Client: Which part of the target, a TonB C-terminal domain-containing protein from Burkholderia, does my 64-residue minibinder cover?

The target is: MPAATAGERPDDTTPHAMPDAGQTRVESPVSAAPAQPRFVAHPECALVTPDYPPQSLRTGEHGTALVELETDAAGRVIAARVVTGSGYPRLDAAAREAALASRCAPYLENGVRSPMRARVPITFNLDE

The starting design is: QPPDRYSIKLEVIARDGGSAEEFLERVRRQDEAAFGGRYDVYVEIVEKVSPNVVRLRLTFRRRQ

Predicted starting complex, target first:
Amino acid sequence: MPAATAGERPDDTTPHAMPDAGQTRVESPVSAAPAQPRFVAHPECALVTPDYPPQSLRTGEHGTALVELETDAAGRVIAARVVTGSGYPRLDAAAREAALASRCAPYLENGVRSPMRARVPITFNLDE
Amino acid sequence: QPPDRYSIKLEVIARDGGSAEEFLERVRRQDEAAFGGRYDVYVEIVEKVSPNVVRLRLTFRRRQ
């Protein structure tokens, strides 16, 4: 039973605009996903070096954070989030902040500067 | 107890070989200033991801 009963008028998320003619579901207004920038597999980004958090150094925390960044059409990073964590919030935060401070070359789609999203791994190692 | 050595791997733009090396030197100097000279920074290219993108390992070794 979806939790959309008493306080809910729309049903689940995306019946994709089919009207109600005997249908059991009312569409959720899921916005058109095309508003999201395209994923770029190998973005041309100059990542800022993250700080290895001092507490993490003391306690031996290490790992890889996979950070998704989003740029505007000029290549400026306007959003960053950790999509796969390192296992330690401090490392994740350091990686996210570094991504936010970074800059990428403008992404060109059909010759036009466009926003983009990319996922970049940042690895914190203590074995060297 | 800060470690004697640690490293960070990340991707950077390497538009050409000479410019990439100068960029790496800037990163090394910036990290030295940020850590107050407690660590030497060594940079190596660990992978060429594409013609313009390299993956680096930055290694920080405690100065003594």
């Amino acid at each position: 039973m979806p939790a959309a009963t008493a306080g809910e008028r729309p049903d689940d998320t995306t019946p994709h605009a089919m009207p109600d003619a005997g249908q059991t579901r009312v569409e959720s207004p899921v916005s058109a996903a095309p508003a999201q920038p395209r994923f770029v597999a190998h973005p041309e980004c100059a990542l800022v070096t993250p700080d290895y958090p001092p507490q993490s150094l003391r306690t031996g925390e290490h790992g890889t954070a996979l950070v998704e960044l989003e740029t505007d059409a000029a290549g400026r990073v306007i959003a960053a989030r950790v999509v796969t964590g390192s296992g330690y919030p401090r490392l994740d935060a350091a990686a996210r902040e570094a991504a936010l401070a970074s800059r990428c070359a403008p992404y060109l789609e059909n010759g036009v500067r466009s926003p983009m999203r990319a996922r970049v791994p940042i690895t914190f190692n203590l074995d060297e | 107890q800060p470690p004697d050595r640690y490293s960070i791997k990340l991707e950077v733009i390497a538009r050409d070989g000479g410019s990439a090396e100068e960029f790496l030197e800037r990163v090394r100097r910036q990290d030295e200033a940020a850590f107050g000279g407690r660590y030497d920074v060594y940079v190596e290219i660990v992978e060429k991801v594409s013609p313009n993108v390299v993956r680096l390992r930055l290694t920080f070794r405690r100065r003594q």

Consultant: It covers a strand edge, a long loop running from His42 to Tyr52, and nearby helical Leu57. The binder's first strand makes backbone hydrogen bonds from Ser7, Lys9 and Ile13 to target Asn125, Thr123 and Cys45, respectively. These structures, and every gain, loss or lack of change, are computed rather than measured.

Client: What does I8R do to the interaction with the target?

Consultant: It is predicted to loosen it, so the starting design stays. Binder Ile8, on the first strand, rests against target Pro50 and Phe124, and with arginine the complex cannot be modelled reliably. Those nonpolar rings probably offer little to compensate for burying a charge.

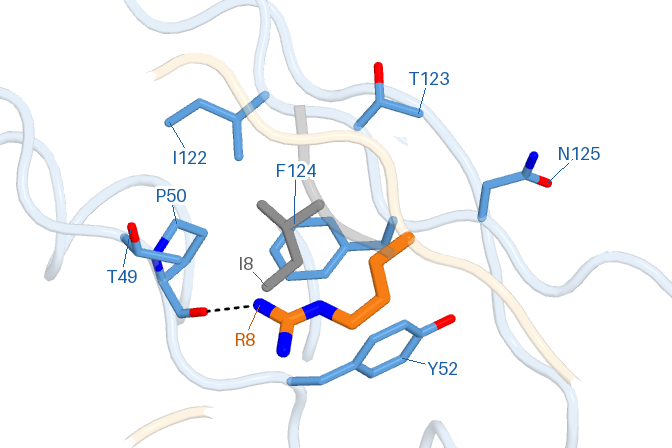
I8R near target Pro50 and Phe124, with the old side chain gray, the new one orange and target residues blue. Each close-up shows one of several predicted models, with close polar atoms joined by dashes; the discussion ignores those that don't recur across predictions.

Client: How would you characterise the effect of K9R/E11P on binding?

Consultant: Very favourable: predicted binding improves greatly, and this becomes the best design so far. Binder Arg9 keeps the backbone bond to target Thr123. Where Glu11 only grazed the target's loop, Pro11 nestles against target Leu47 and Val120, and binder Ser50 also gains contact with target His42. A compact nonpolar ring plausibly suits Leu47 and Val120 better than a carboxylate does, though the two replacements share the credit.

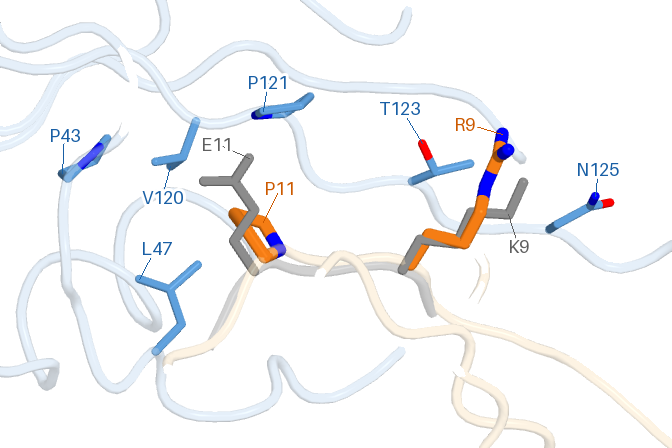
K9R and E11P with target Leu47, Val120, Pro121 and Thr123.

Client: Tell me whether I13V/L58G raises binding.

Consultant: It doesn't; it lowers predicted binding sharply and is dropped. Binder Ile13 lay against target Glu44 and Cys45, and Leu58, on the binder's third strand, against target Thr49. The variant has no dependable placement. Both replacements remove nonpolar bulk, and glycine may also destabilise the sheet, so either could be responsible.

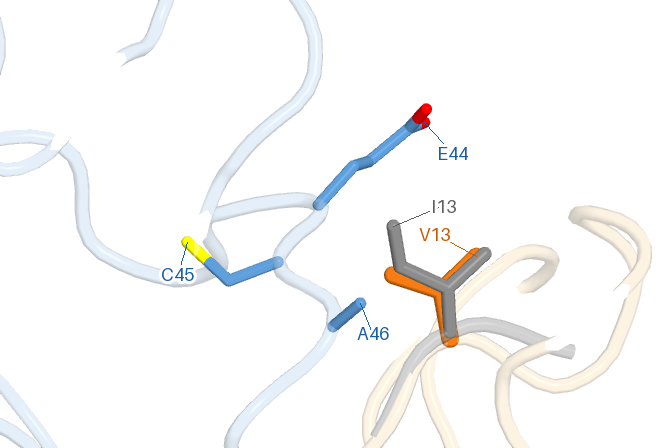
I13V beside target Glu44, Cys45 and Ala46.

Client: Does R5Y/S50A make this a weaker binder?

Consultant: Yes, weaker in the prediction, so neither is kept. Binder Arg5 touched target Glu128, whereas Tyr5 spreads across Leu126, Asp127 and Glu128. Binder Ala50 meets target His42 as serine did, and binder Arg61 gains a salt bridge to Glu128. These added contacts don't explain the decline.

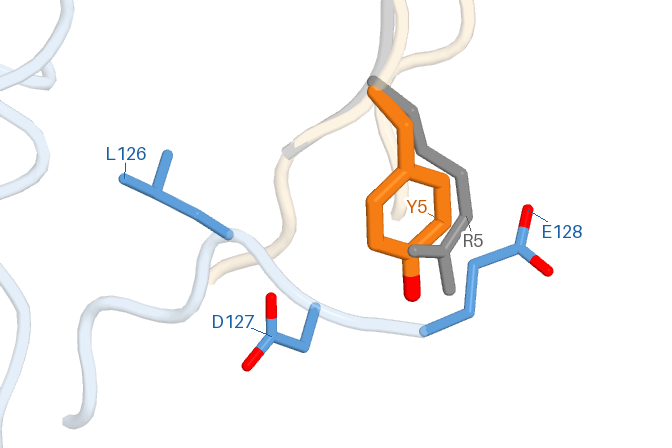
R5Y beside target Leu126, Asp127 and Glu128.

Client: Say what P11R does to the interaction.

Consultant: It loosens the modelled interaction severely, and Pro11 stays. The binder's proline sat against target Leu47 and Val120, while arginine yields no trustworthy complex. A long, charged side chain seems poorly matched to that hydrophobic patch.

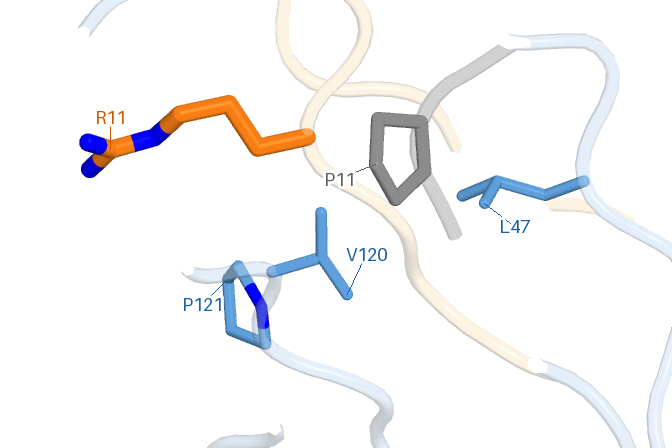
P11R with target Leu47, Val120 and Pro121.

Client: Characterise the effect of I13M on binding.

Consultant: Favourable: computed binding improves, making this the best design so far. Binder Met13 keeps the contacts with target Glu44 and Cys45 and extends to Ala46, although the backbone bond to Cys45 is absent from this model. A flexible, unbranched side chain may follow the loop more easily than isoleucine.

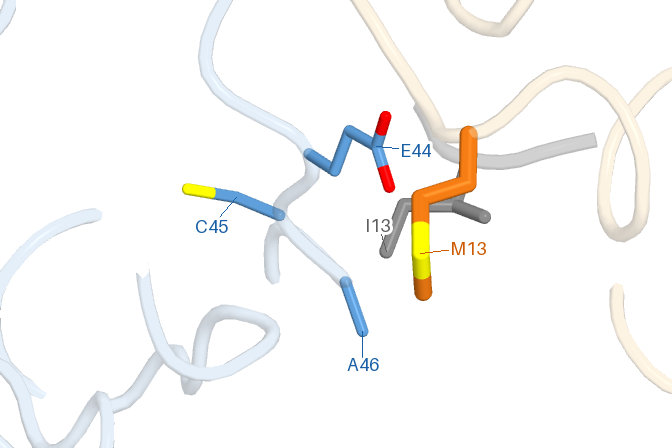
I13M along target Glu44, Cys45 and Ala46.

Client: Does R5L raise binding?

Consultant: It doesn't; predicted binding is about flat, and the replacement is not adopted. In the best design so far, binder Arg5 touches target Asp127, while leucine only brushes Leu126. That suggests neither the contact nor the positive charge is essential.

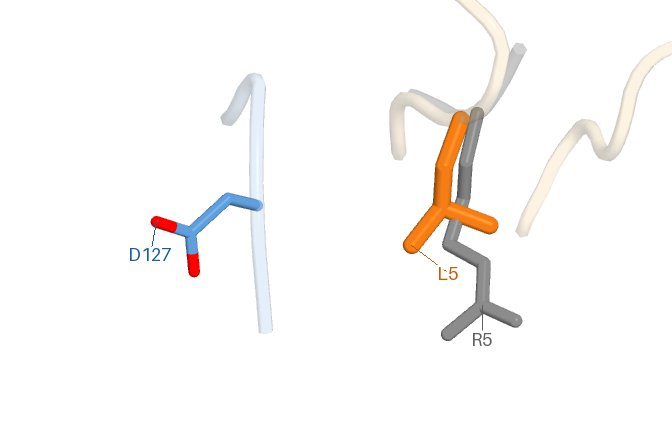
R5L near target Asp127.

Client: Is the binder weaker with S7Y/V27F?

Consultant: Yes, it is predicted to be much weaker, and the pair is set aside. Binder Ser7 paired backbones with target Asn125, and Val27, in the binder's helix, scarcely reached target Thr49. No credible arrangement emerges for the variant. Aromatic rings might crowd the strand pairing or disturb the helix packing, but their effects can't be separated.

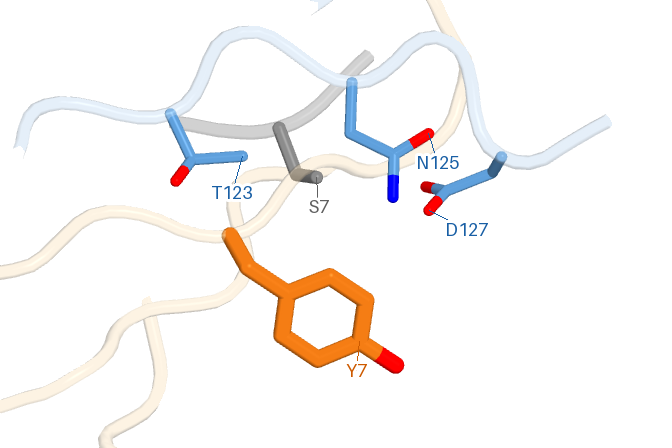
S7Y, overlaid on the earlier design's pose, near target Thr123, Asn125 and Asp127.

Client: What happens to the interaction with P2S?

Consultant: Nothing notable; the modelled interaction holds, and the best design so far is unchanged. Position 2 lies in the binder's opening loop, where neither proline nor serine makes lasting contact with the target.

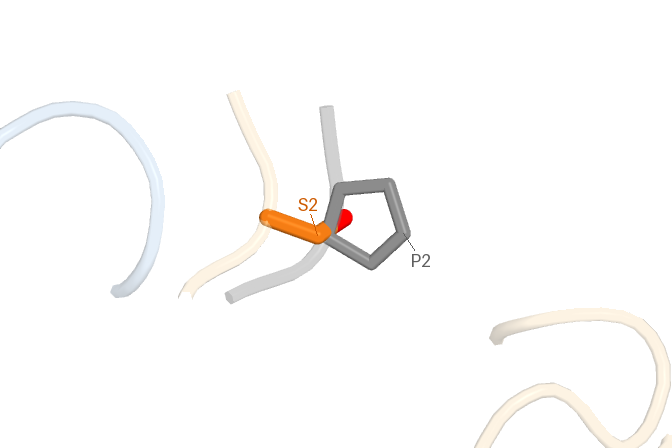
P2S, with no target residue close enough to be drawn.

Client: How does P11L affect binding?

Consultant: Very unfavourably: predicted binding suffers heavily, so proline remains. Binder Pro11 fits against target Leu47, Val120 and Pro121, and the leucine variant cannot be placed with confidence. Since leucine fails as arginine does, being nonpolar is apparently not enough. Proline's compact shape or its restraint on the backbone probably matters.

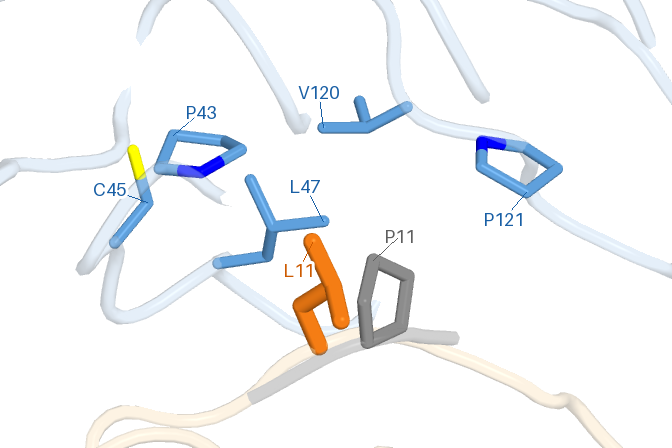
P11L among target Leu47, Val120 and Pro121.

Client: Say whether Y6K/L58H raises binding.

Consultant: It doesn't; computed binding falls steeply, and both are discarded. Binder Tyr6 leaned on target Tyr52 and Leu57, and binder Leu58 on target Thr49. Where the variant would sit is uncertain. Both replacements put more polar groups at packing sites, which may be the cost, though neither is tested alone.

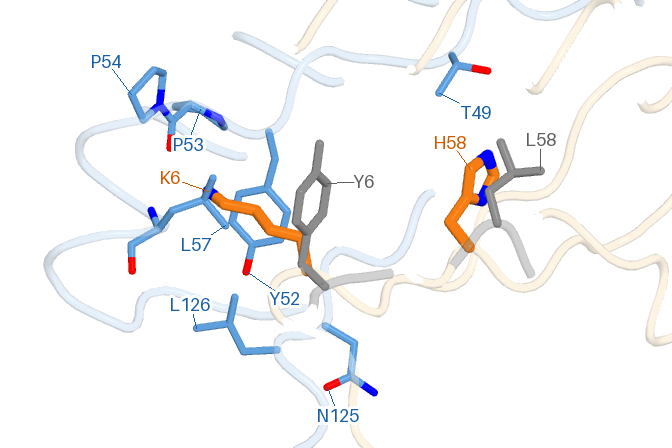
Y6K and L58H, overlaid on the earlier design's pose, with target Thr49, Tyr52 and Leu57.

Client: Does D16V/N52Y/V53W weaken binding?

Consultant: Yes, greatly, by the prediction, so none carries forward. Binder Asn52 hydrogen-bonded to target Glu44, but Tyr52 has no stable contact. Binder Val53 touched both His42 and Glu44, while Trp53 keeps only His42, and Val16 loses aspartate's faint touch on target Ala46. Binder Phe35, Ser50 and Leu58 also lose contacts, though Arg5 gains one with target Glu128. The bulkier residues may shift the binder on the loop.

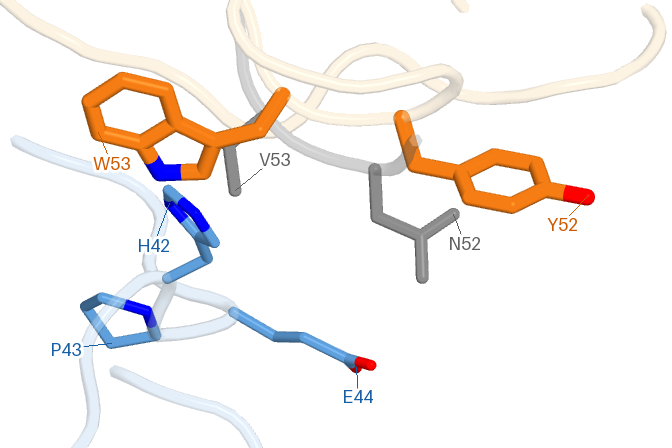
N52Y and V53W near target His42, Pro43 and Glu44.

Client: What does P2S/D31E/F35G do to the interaction?

Consultant: It tightens the predicted interaction greatly, giving a new best design so far. In the binder's helix, Asp31 had no lasting contact, whereas the longer Glu31 touches and hydrogen-bonds to target Thr49. Gly35 gives up phenylalanine's contact with target Leu57, and Ser2 just skims target Leu57 and Arg58. Binder Ile8 gains Thr49, while Met13 loses Ala46. P2S was neutral alone, which points to the helix replacements, but the new bond and the removed ring can't be weighed separately.

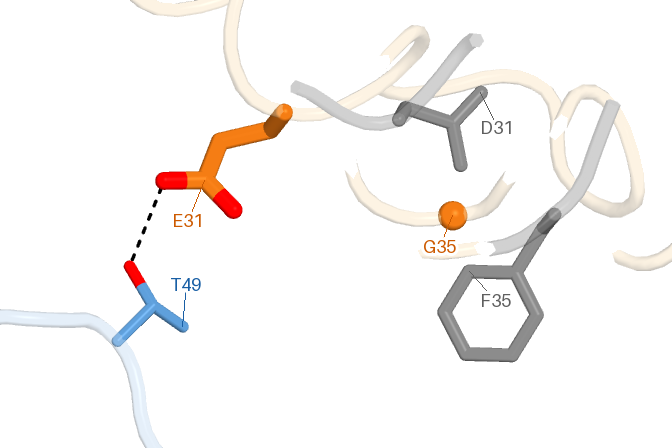
D31E and F35G near target Thr49, with the old binder laid onto the new pose.

Client: Characterise what Y6E/R9E/M13I does to binding.

Consultant: Very unfavourable: expected binding suffers badly, and the variant is dropped. Binder Tyr6 met target Tyr52 and Leu57, Arg9 paired with target Thr123, and Met13 lay along target Glu44 and Cys45. No reliable complex remains. Isoleucine was workable at 13 earlier, so I suspect the glutamates, which remove an aromatic contact and add negative charge near the target's acidic end.

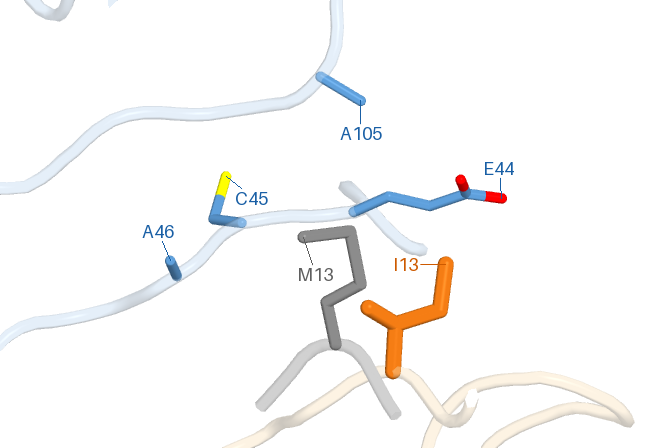
M13I, overlaid on the earlier design's pose, with target Glu44, Cys45 and Ala46.

Client: Does L10Y increase binding?

Consultant: It doesn't; modelled binding is roughly level, so Leu10 stays. That binder leucine touches target Leu47. Tyrosine also reaches Thr49 and Pro50, with a hydrogen bond to Thr49. Meanwhile binder Ile8 trades target Thr49 for Tyr52, Val12 gains target Ala46, and Pro11 loses Leu47. The gains and losses may simply cancel.

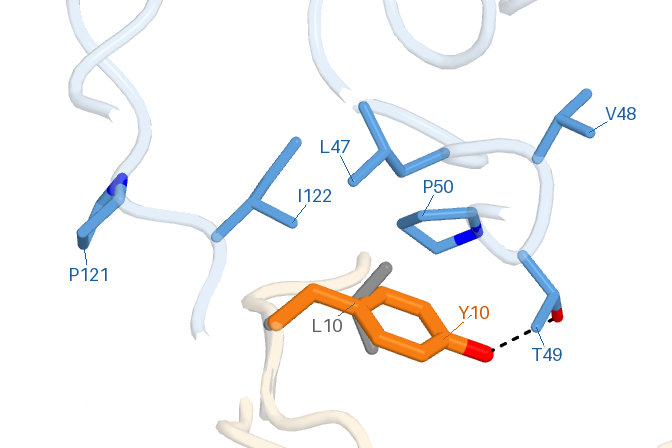
L10Y with target Leu47, Thr49 and Pro50.

Client: Does S2D/R9H make it a weaker binder?

Consultant: No, predicted binding is essentially unchanged, and the best design so far stands. Binder His9 keeps both the backbone bond and the packing that arginine made with target Thr123. Binder Asp2 grazes only target Arg58, where serine also grazed Leu57. Strand pairing uses the backbone, which may explain the tolerance at position 9.

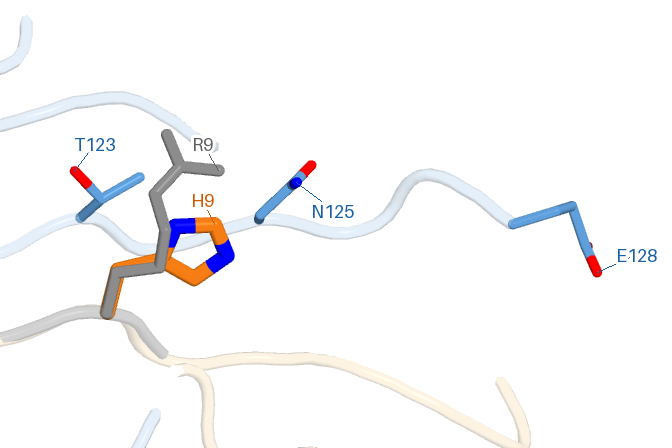
R9H near target Thr123, Asn125 and Glu128.

Client: Tell me what R57P/F60M does to the interaction.

Consultant: It is predicted to loosen it drastically, so both are left out. On the binder's third strand, Arg57 formed a salt bridge with target Glu128, and Phe60 lightly touched target Thr49. The variant finds no convincing position. Proline removes the charge and a backbone hydrogen-bond donor, which could damage the sheet, while methionine might alter the binder's core.

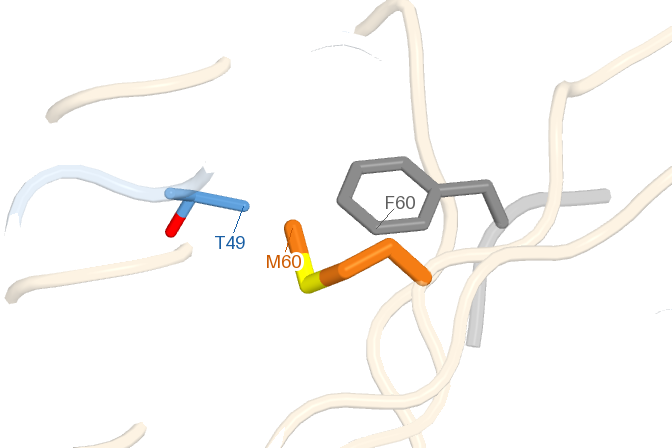
F60M, overlaid on the earlier design's pose, near target Thr49.

Client: What is the effect of S2R/Y6E/P11N on binding?

Consultant: Strongly unfavourable: computed binding suffers, and nothing is kept. Binder Ser2 hardly engaged the target, but Tyr6 covered target Tyr52 and Leu57, and Pro11 covered target Leu47, Val120 and Pro121. The new contacts can't be assigned reliably. Polar residues at both hydrophobic patches are a likely cause, though the blame can't be divided.

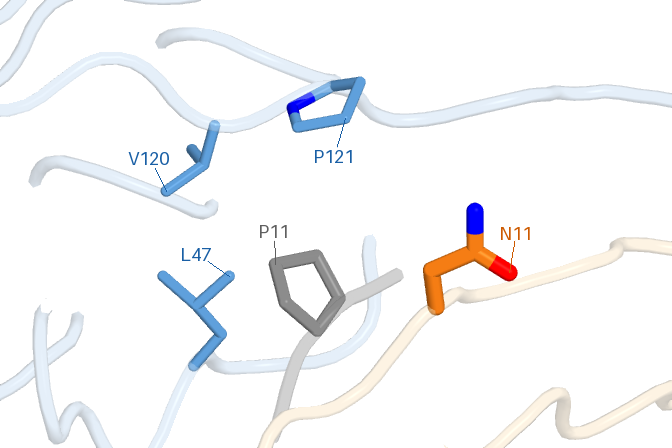
P11N, overlaid on the earlier design's pose, with target Leu47, Val120 and Pro121.

Client: Say whether R5E raises binding.

Consultant: It doesn't; it lowers predicted binding greatly, and arginine stays. Binder Arg5 only brushes target Leu126 and Glu128, yet glutamate leaves no well-defined complex. Because leucine was tolerated earlier, repulsion from target Asp127 and Glu128 is a likelier reason than the loss of arginine.

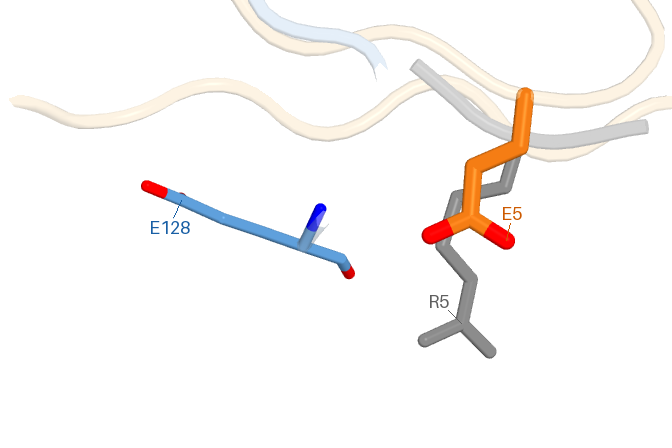
R5E near target Glu128.

Client: Which design comes out best overall?

Consultant: The one carrying P2S/K9R/E11P/I13M/D31E/F35G. It is predicted to bind far better than the start, and its interface is modelled with confidence.

Its sequence is: QSPDRYSIRLPVMARDGGSAEEFLERVRRQEEAAGGGRYDVYVEIVEKVSPNVVRLRLTFRRRQ

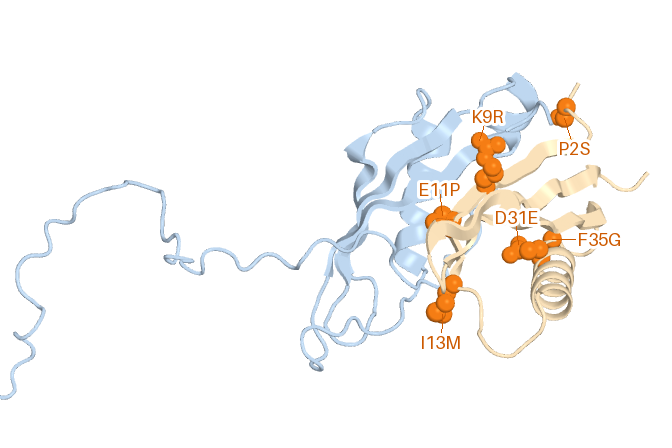
The whole final complex, with the target pale blue, the binder pale orange and side chains that differ from the start as orange spheres.

Client: So what does this target want from a binder?

Consultant: The predictions favour a first strand that bonds through its backbone at positions 7, 9 and 13 to target Asn125, Thr123 and Cys45, with largely nonpolar side chains alongside. That means aromatic Tyr6 against target Tyr52 and Leu57, Ile8 against Thr49 and Pro50, and Pro11 against Leu47, Val120 and Pro121. Single replacements support proline at 11, isoleucine over arginine at 8, and methionine over isoleucine at 13. Position 9 accepts histidine, and 10 accepts tyrosine.

Around that strand, they favour binder Glu31 and Leu58 at target Thr49, glycine at 35, Asn52 bonding to target Glu44, and Arg57 pairing with target Glu128. The evidence for these, as for Tyr6, comes from combined replacements.

They argue against glutamate at binder position 5 and, less certainly, against charge at 6, bulky rings at 7, 27, 52 or 53, and proline or glycine in the third strand. Extra contacts alone don't ensure better predicted binding.